User: The target is a thioredoxin family protein from Lyngbya confervoides.

Target sequence: MPVLVSFWAPWCGLCRIVEPMLQQFHATSAPALKLVKINADENLSLARLYQLKSIPALFLFVQGELVYRQDLLGDRHHIQASLAELVNCLGLVAR

Starting nanobody, numbered sequentially: QVQLQESGGGLVQPGGSLRLSCAASGTSSSLGFMGWYRQAPGKERELVASITRRRRPYYAESVEGRFTISRDNVKNTLYLQMNSLKPEDTAMYYCRDFVRQSWGQGTQVTVSS

A model of the two together, with the target as the first chain:
Amino acid sequence: MPVLVSFWAPWCGLCRIVEPMLQQFHATSAPALKLVKINADENLSLARLYQLKSIPALFLFVQGELVYRQDLLGDRHHIQASLAELVNCLGLVAR
Amino acid sequence: QVQLQESGGGLVQPGGSLRLSCAASGTSSSLGFMGWYRQAPGKERELVASITRRRRPYYAESVEGRFTISRDNVKNTLYLQMNSLKPEDTAMYYCRDFVRQSWGQGTQVTVSS
């Protein structure tokens, strides 16, 4: 089962925009994947392990392999573009 | 932060072969999920092949059976062996790192009769 991980934090304004976009994306475009949300402030060791530079960040894992990462999201447009590319990567790996 | 450099393009007759390479630099980390794209004049960039870190490949239907993607995880190098080349394969070929969101500068492949 593919896992989409979203890193967020309470102080992150853009994360409030990402959340409903992820819910809509999950419901309509990718219901088969598991959506996991991780509070980066409460998981600093994971943030260091993945060398997170900014929040929000989107990671796609398939069978334990990281196959897509985007952590340079500046606005709604960047988020939409990232989700579209993520769907493409999912199709490539799922075959 | 990773820099990708393609090489191995050129001019070849139909039915010929070329081997493309993509060398990664600017990082000590191993490459993750990688791919080759191509873009012909007037067309959108399209995926040709991809390969996971554990060497599980995917090929676009148009190149299946003719192209082989491979990787050397020690040298951090991605390869594309292109056999039975057709004029339709003429394009600029790009290396893609999906995890680091990086593109190479491209190498031109021209197949002409």
């Amino acid at each position: 089962m593919p896992v989409l991980v979203s890193f967020w934090a309470p102080w992150c304004g853009l994360c409030r925009i990402v959340e409903p976009m992820l819910q809509q994306f999950h419901a309509t475009s990718a219901p088969a994947l598991k959506l996991v949300k991780i509070n980066a402030d409460e998981n600093l060791s994971l943030a260091r392990l993945y060398q997170l530079k900014s929040i929000p960040a989107l990671f796609l894992f398939v069978q334990g392999e990281l196959v897509y990462r985007q952590d340079l999201l500046g606005d709604r447009h960047h988020i939409q573009a990232s989700l579209a590319e993520l769907v493409n990567c999912l199709g490539l790996v799922a075959r | 932060q990773v820099q990708l450099q393609e090489s191995g393009g050129g001019l070849v007759q139909p039915g010929g072969s070329l081997r493309l390479s993509c060398a990664a630099s600017g990082t000590s980390s191993s490459l993750g999920f990688m791919g080759w794209y191509r873009q012909a004049p007037g067309k959108e960039r399209e995926l040709v092949a991809s390969i996971t870190r554990r060497r599980r490949p995917y090929y676009a239907e148009s190149v299946e059976g003719r192209f082989t993607i491979s990787r050397d995880n020690v040298k951090n190098t991605l390869y594309l062996q292109m056999n039975s080349l057709k004029p339709e394969d003429t394009a600029m070929y790009y290396c893609r790192d999906f995890v680091r969101q990086s593109w190479g500068q491209g190498t031109q492949v021209t197949v002409s009769s």

Advisor: Every structure and binding outcome here is computed rather than measured.

User: What do S28N and R100P do to the starting nanobody?

Advisor: The variant ranks far worse and has no reliable docking position. Neither S28 in CDR1 nor R100 in CDR3 touches the target steadily beforehand. Proline may distort the backbone between the binder's V99 and Q101, which both make contacts, but the two mutations are not tested apart.

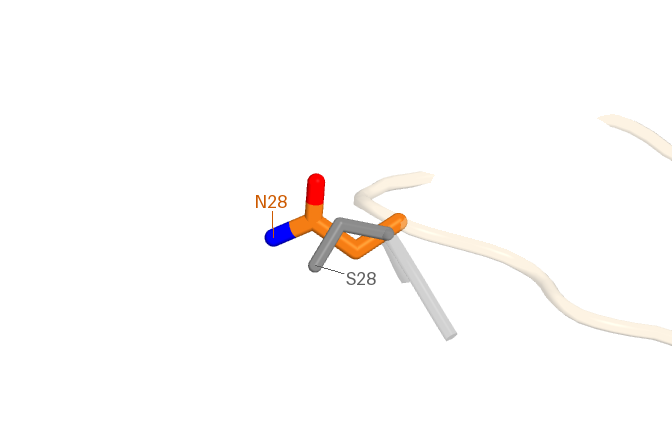
S28N, with no target residue near enough to draw; in close-ups, old side chains are gray, new ones orange and target residues blue. Dashes in these pictures mark polar contacts in a single prediction; the text counts only contacts that most of the models share.

User: What about F98L with V99A, both in CDR3?

Advisor: The pair is predicted to diminish binding. F98 rests against the target's helical C89 and L92, while V99 meets its strand residues L66 and V67. The variant's placement is uncertain, perhaps because smaller side chains underfill this hydrophobic surface.

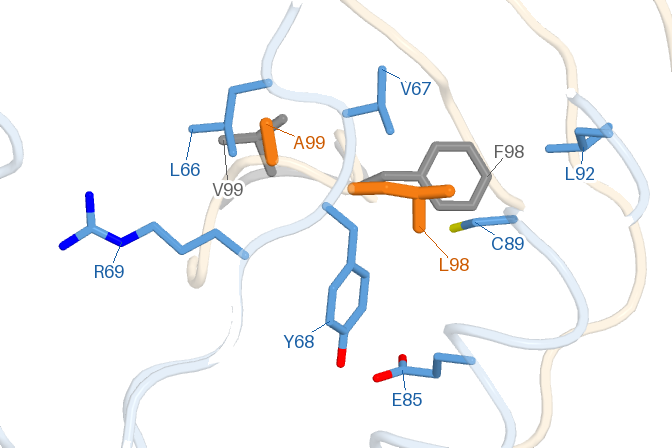
F98L and V99A beside target L66, V67, C89 and L92.

User: And F33L, in CDR1?

Advisor: It ranks worse. The starting ring spans the target's V67, C89, L92 and V93, whereas the leucine variant finds no dependable fit. Being hydrophobic is apparently not enough here.

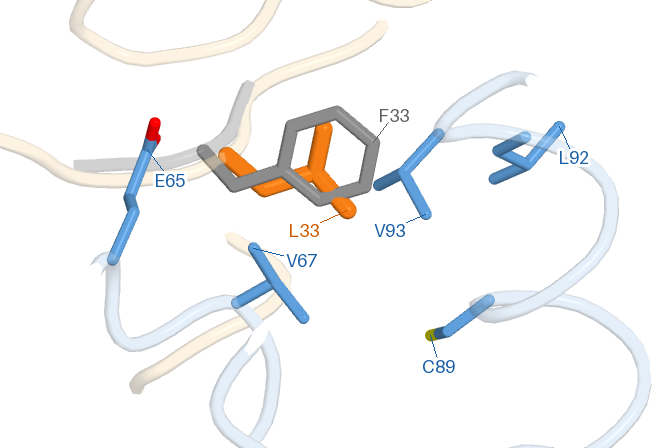
F33L near target V67, C89, L92 and V93.

User: How does F98E fare with V99A?

Advisor: Predicted binding drops sharply, and no trustworthy complex emerges. Glutamate brings charge to where the ring meets target C89 and L92, near the acidic E85, while alanine shortens the reach toward target L66 and V67. Both changes could contribute.

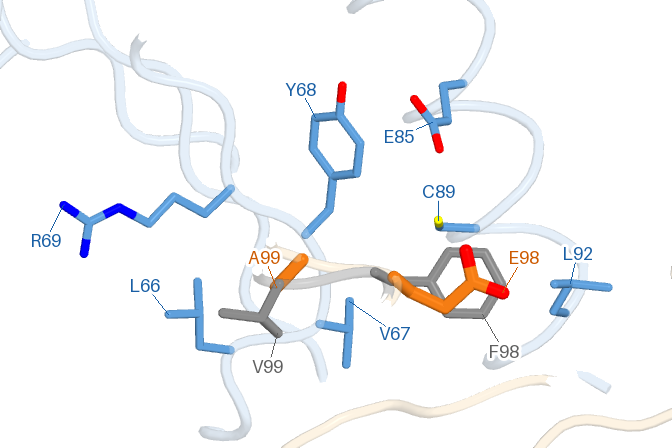
F98E and V99A, laid onto the earlier design's pose, near target V67, E85, C89 and L92.

User: What happens with S29P and R53K?

Advisor: This variant ranks far better and becomes the template, the design that further mutations build on. Position 29 in CDR1 has no steady contact before or after, and K53 in CDR2 keeps the arginine's backbone hydrogen bond to target E65.

The differences lie elsewhere. The binder's Y58 gains contact with target V93, its Y59 makes a backbone hydrogen bond to target R95, and its E64 forms a salt bridge with that same arginine. Binder F33 loses target C89. Proline might stiffen CDR1 helpfully, but neither mutation can be credited alone.

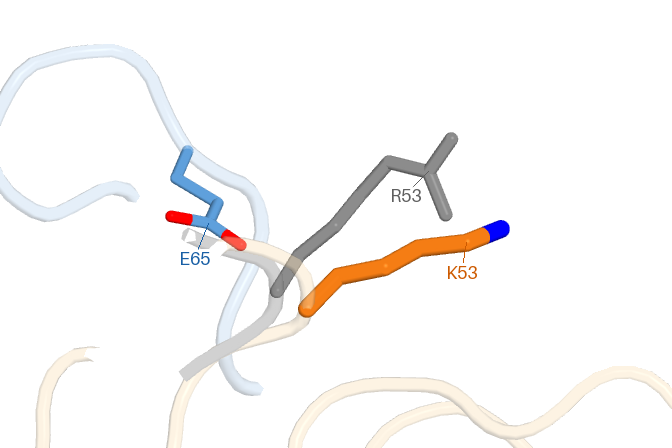
R53K beside target E65.

User: On that template, what do V99L and Q101N do?

Advisor: They are predicted to diminish binding greatly. In the template, V99 lies against target L66, V67 and R69, while Q101 hydrogen-bonds to target Q70 and the R69 backbone. The variant cannot be placed with confidence. Leucine may crowd the strand, or the shorter asparagine may fall short of its partners.

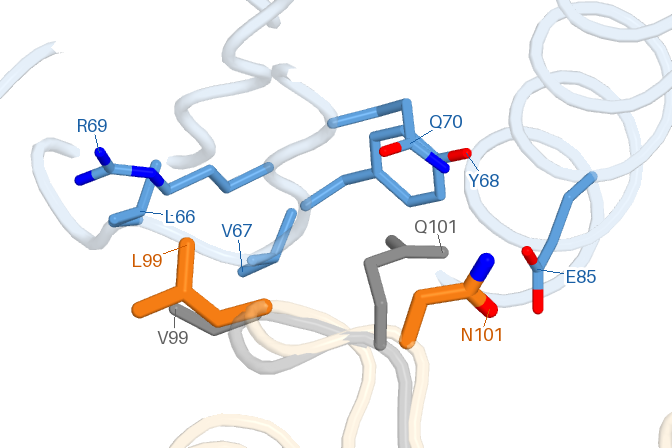
Q101N and V99L, laid onto the earlier design's pose, near target V67, R69 and Q70.

User: What about S30D in CDR1?

Advisor: It ranks worse, although neither serine nor aspartate holds a steady contact. Binder F33 gains target C89, L92 and V93, but the binder loses Y37's hydrogen bond to target E85, L47's contact with N88 and T52's with E65. That suggests a shifted interface, for reasons the contacts leave unexplained.

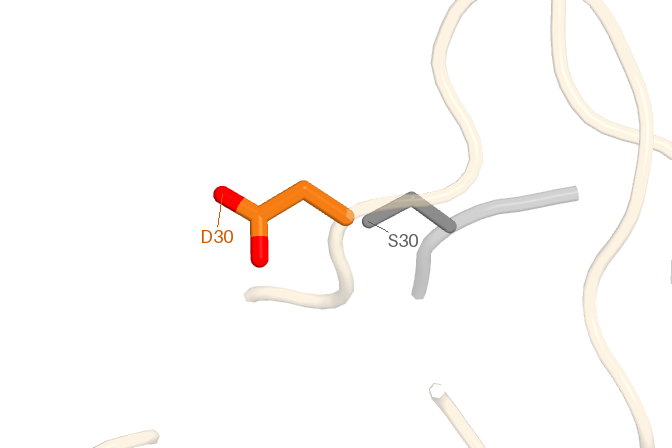
S30D, with no target residue close enough to draw.

User: And F98K by itself?

Advisor: A large loss of binding is predicted, with no settled docking position. The template's F98 nestles against target Y68, E85 and C89, and its backbone hydrogen-bonds to the backbone of target R69. Lysine could in principle pair with E85, but that apparently cannot replace a broad ring.

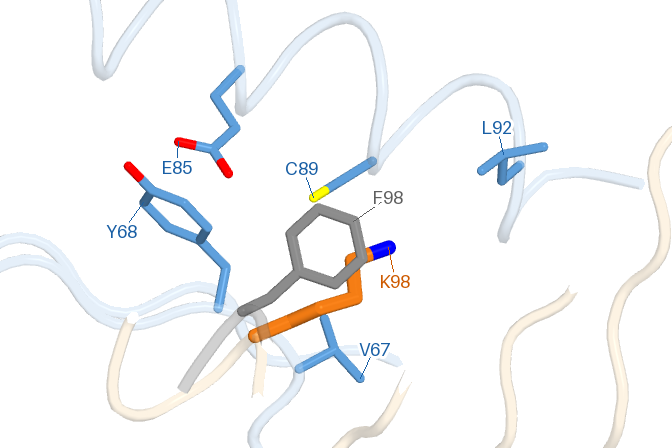
F98K near target Y68, E85 and C89.

User: How do R56K and Y59H in CDR2 fare?

Advisor: Together they rank far worse. R56 hydrogen-bonds to target Q63, whereas K56 reaches the backbone of target V93 instead. H59 lacks the tyrosine's backbone bond to target R95. The binder's F33, Y37, L47 and T52 also change contacts as they do with S30D, so keeping the charge at 56 does not preserve the arrangement in this pair.

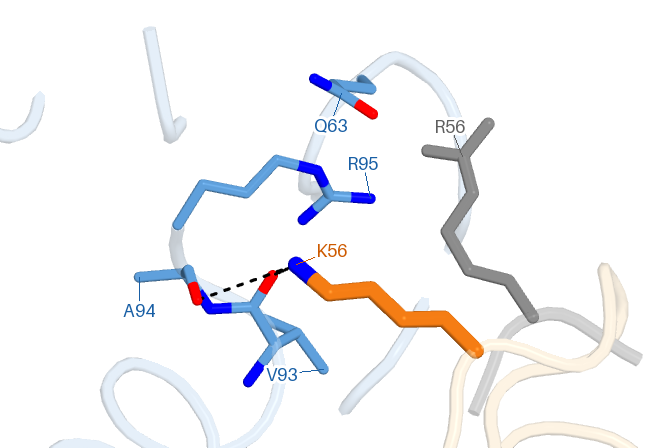
R56K near target Q63, V93 and R95.

User: What comes of Y58H with F98V?

Advisor: Predicted binding falls steeply, and the complex is poorly defined. Y58 normally covers target L92 and V93, which probably suit a smaller, more polar histidine less well. Valine also removes the ring beside target Y68 and C89, so the blame cannot be divided.

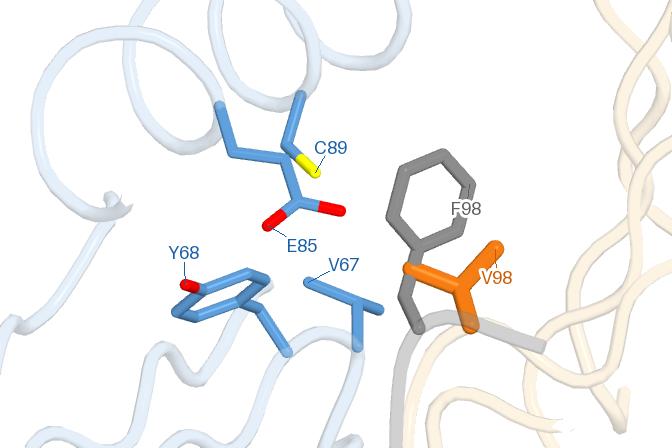
F98V near target V67, Y68, E85 and C89.

User: What does F98N do?

Advisor: It ranks far below the template. Asparagine only grazes target V67, Y68 and L92, and appears too small and polar to fill the ring's place. Binder F33 and Y58 pick up contacts, but Y37 lets go of target E85, L47 of N88, and Q101 no longer rests against R69.

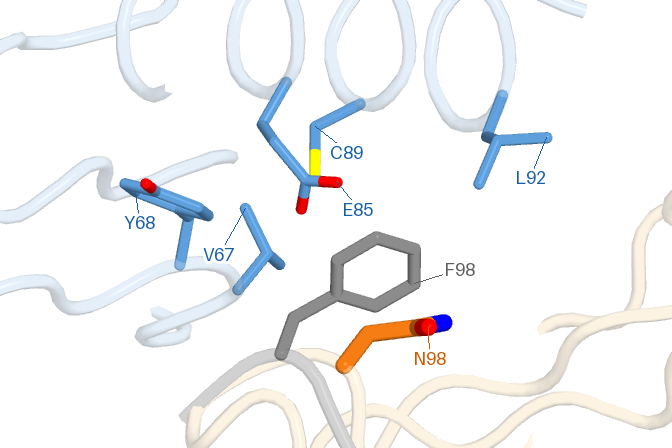
F98N near target V67, Y68 and L92.

User: And F33I with F98L?

Advisor: The combination is predicted to diminish binding severely, leaving no credible docking. It replaces the ring against target V67 and the one against Y68, E85 and C89. Branched aliphatic side chains stay hydrophobic but may not reproduce those flat surfaces.

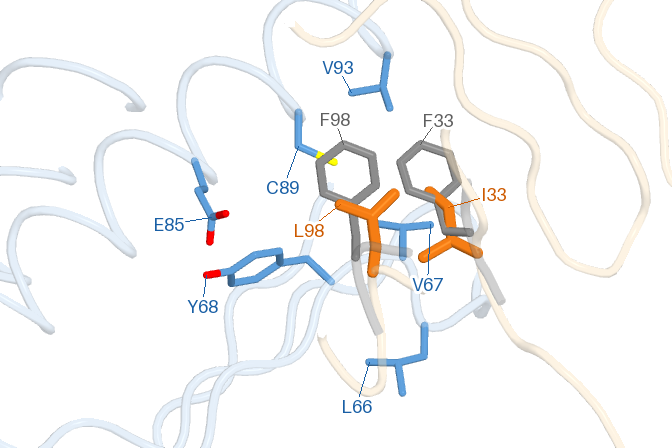
F98L and F33I near target V67, Y68, E85 and C89.

User: What about K53Y with Y58K?

Advisor: This variant ranks far worse and docks differently. In place of K53's backbone bond to target E65, Y53 lies against target V62, E65 and V67 and hydrogen-bonds to the V62 backbone. K58, however, has no steady partner, giving up target L92 and V93. The new contacts do not add up to a better interface.

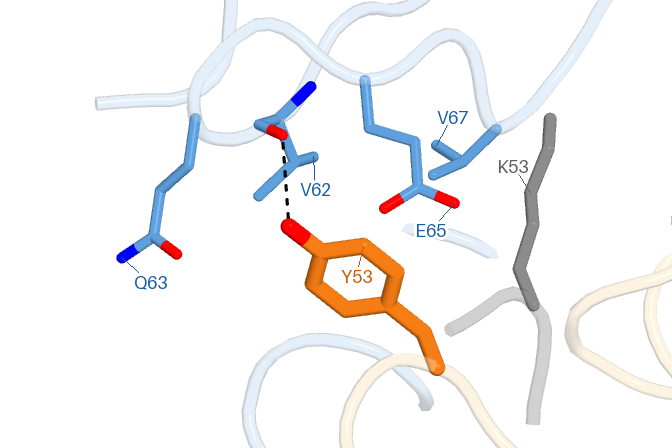
K53Y near target V62, E65 and V67, with the old binder laid onto the new pose.

User: How does F98R fare?

Advisor: It ranks much worse, with no reliable placement. Arginine offers a flat, charged tip, yet like lysine it seems a poor substitute for a nonpolar ring between target Y68 and C89.

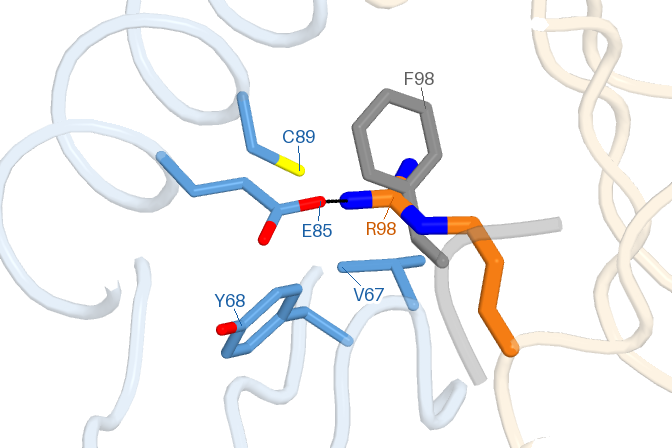
F98R near target Y68, E85 and C89.

User: And F98V alone?

Advisor: Binding is again predicted to diminish greatly, and the docking is uncertain. Valine is probably too short to bridge target Y68 and the helix carrying E85 and C89. This mutation is therefore damaging even without Y58H.

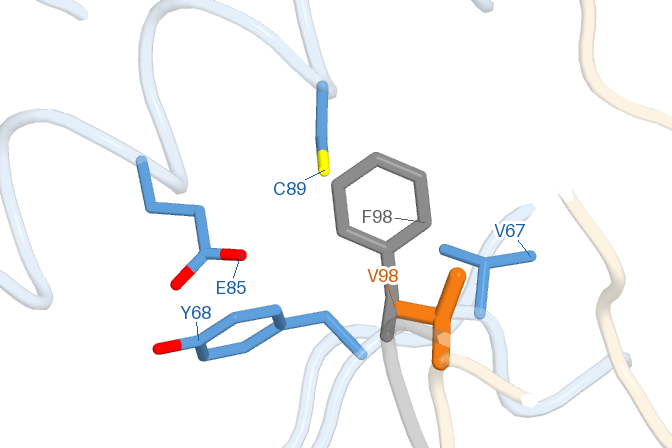
F98V beside target Y68, E85 and C89.

User: What does F33M do?

Advisor: It ranks far worse. Methionine touches target V67 just as phenylalanine does, and the only loss is binder T52's contact with target E65. So small a change hardly explains the drop, though a flexible chain may support the interface less well than a rigid ring.

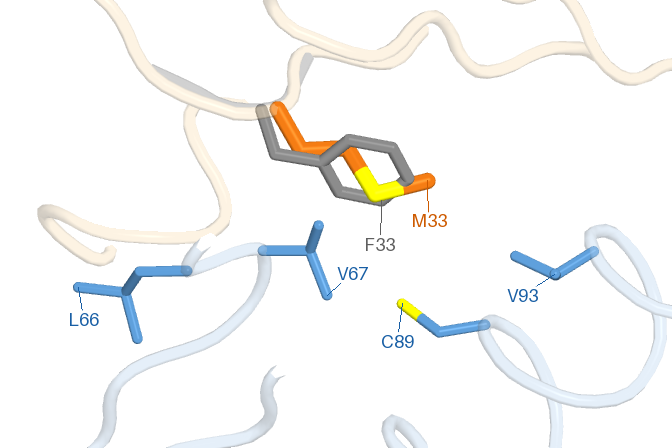
F33M near target V67, C89 and V93.

User: What about Y58F with R96F?

Advisor: The pair is predicted to diminish binding. F58 keeps target L92 and trades V93 for R95, while F96 in CDR3 forfeits the salt bridge to target E85 and finds no steady replacement. Binder F33 and F98 gain hydrophobic contacts, but Y37, L47 and T52 lose their holds on target E85, N88 and E65. The missing salt bridge is a plausible cause, though it is not isolated.

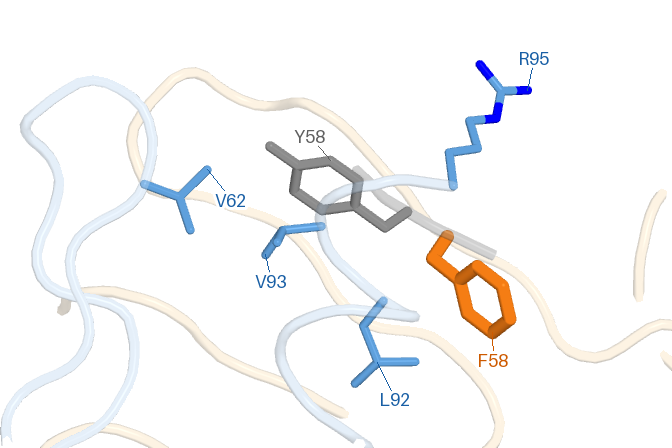
Y58F near target L92, V93 and R95.

User: And F33Y?

Advisor: It ranks better and becomes the template. Tyrosine keeps an aromatic ring against target V67 and adds a hydroxyl. No new hydrogen bond to the target appears, so the contacts do not explain the gain.

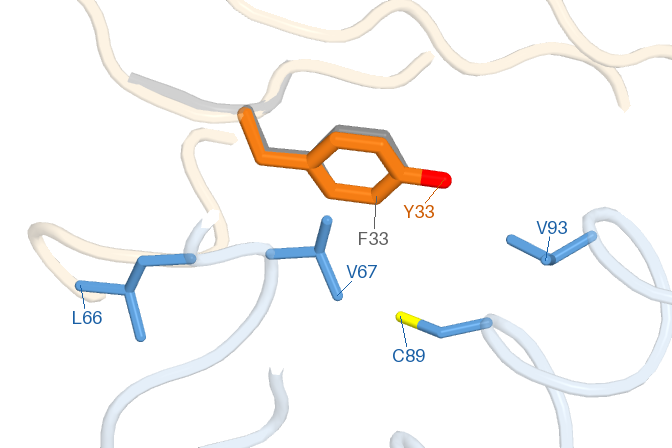
F33Y near target V67, C89 and V93.

User: What do F98V and V99Y do on this template?

Advisor: They rank far worse, and no convincing complex forms. The ring against target Y68, E85 and C89 is gone, and a bulky tyrosine replaces the valine against target L66, V67 and R69. Moving the aromatic group along by one position does not rescue F98V.

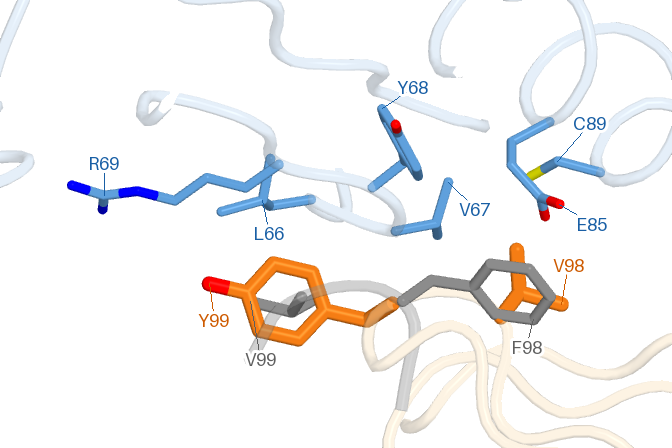
F98V and V99Y near target L66, V67, Y68, R69 and C89.

User: Which design is best overall?

Advisor: The one carrying S29P, F33Y and R53K. It ranks far better than the start, and its interface is predicted with confidence.

Final sequence: QVQLQESGGGLVQPGGSLRLSCAASGTSPSLGYMGWYRQAPGKERELVASITKRRRPYYAESVEGRFTISRDNVKNTLYLQMNSLKPEDTAMYYCRDFVRQSWGQGTQVTVSS

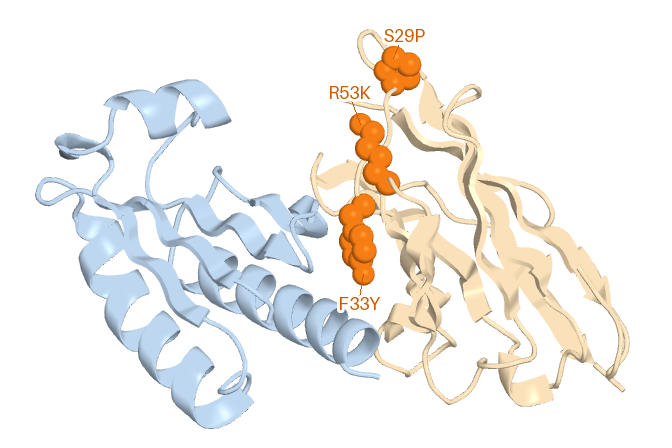
The whole final complex, with the target pale blue, the binder pale orange and side chains that differ from the start as orange spheres.

User: What does this target want from a binder?

Advisor: The predictions favor aromatic side chains over the target's strand and neighboring helix. Binder F98 sits against target Y68, E85 and C89, with a backbone bond to R69, and every variant replacing it ranks lower. Position 33 favors a ring against target V67, preferably tyrosine. The binder's Y58 covers target L92 and V93, L47 meets N88 and L92, and the compact V99 fits along L66, V67 and R69.

Polar contacts surround this core, although their individual worth is not isolated. Binder R96 pairs with target E85, Y37 bonds to E85 and N88, and Q101 to R69 and Q70. Binder T52 and the R54 backbone hold target E65, R56 reaches Q63, and E64 and the Y59 backbone engage R95.

The predictions favor keeping P29 and K53 together. They disfavor charged, small polar or aliphatic residues at 98, leucine or methionine at 33, and aspartate at 30. Changes at 56, 58, 59, 96, 99, 100 and 101 also call for caution, though these rank worse only as tested in pairs.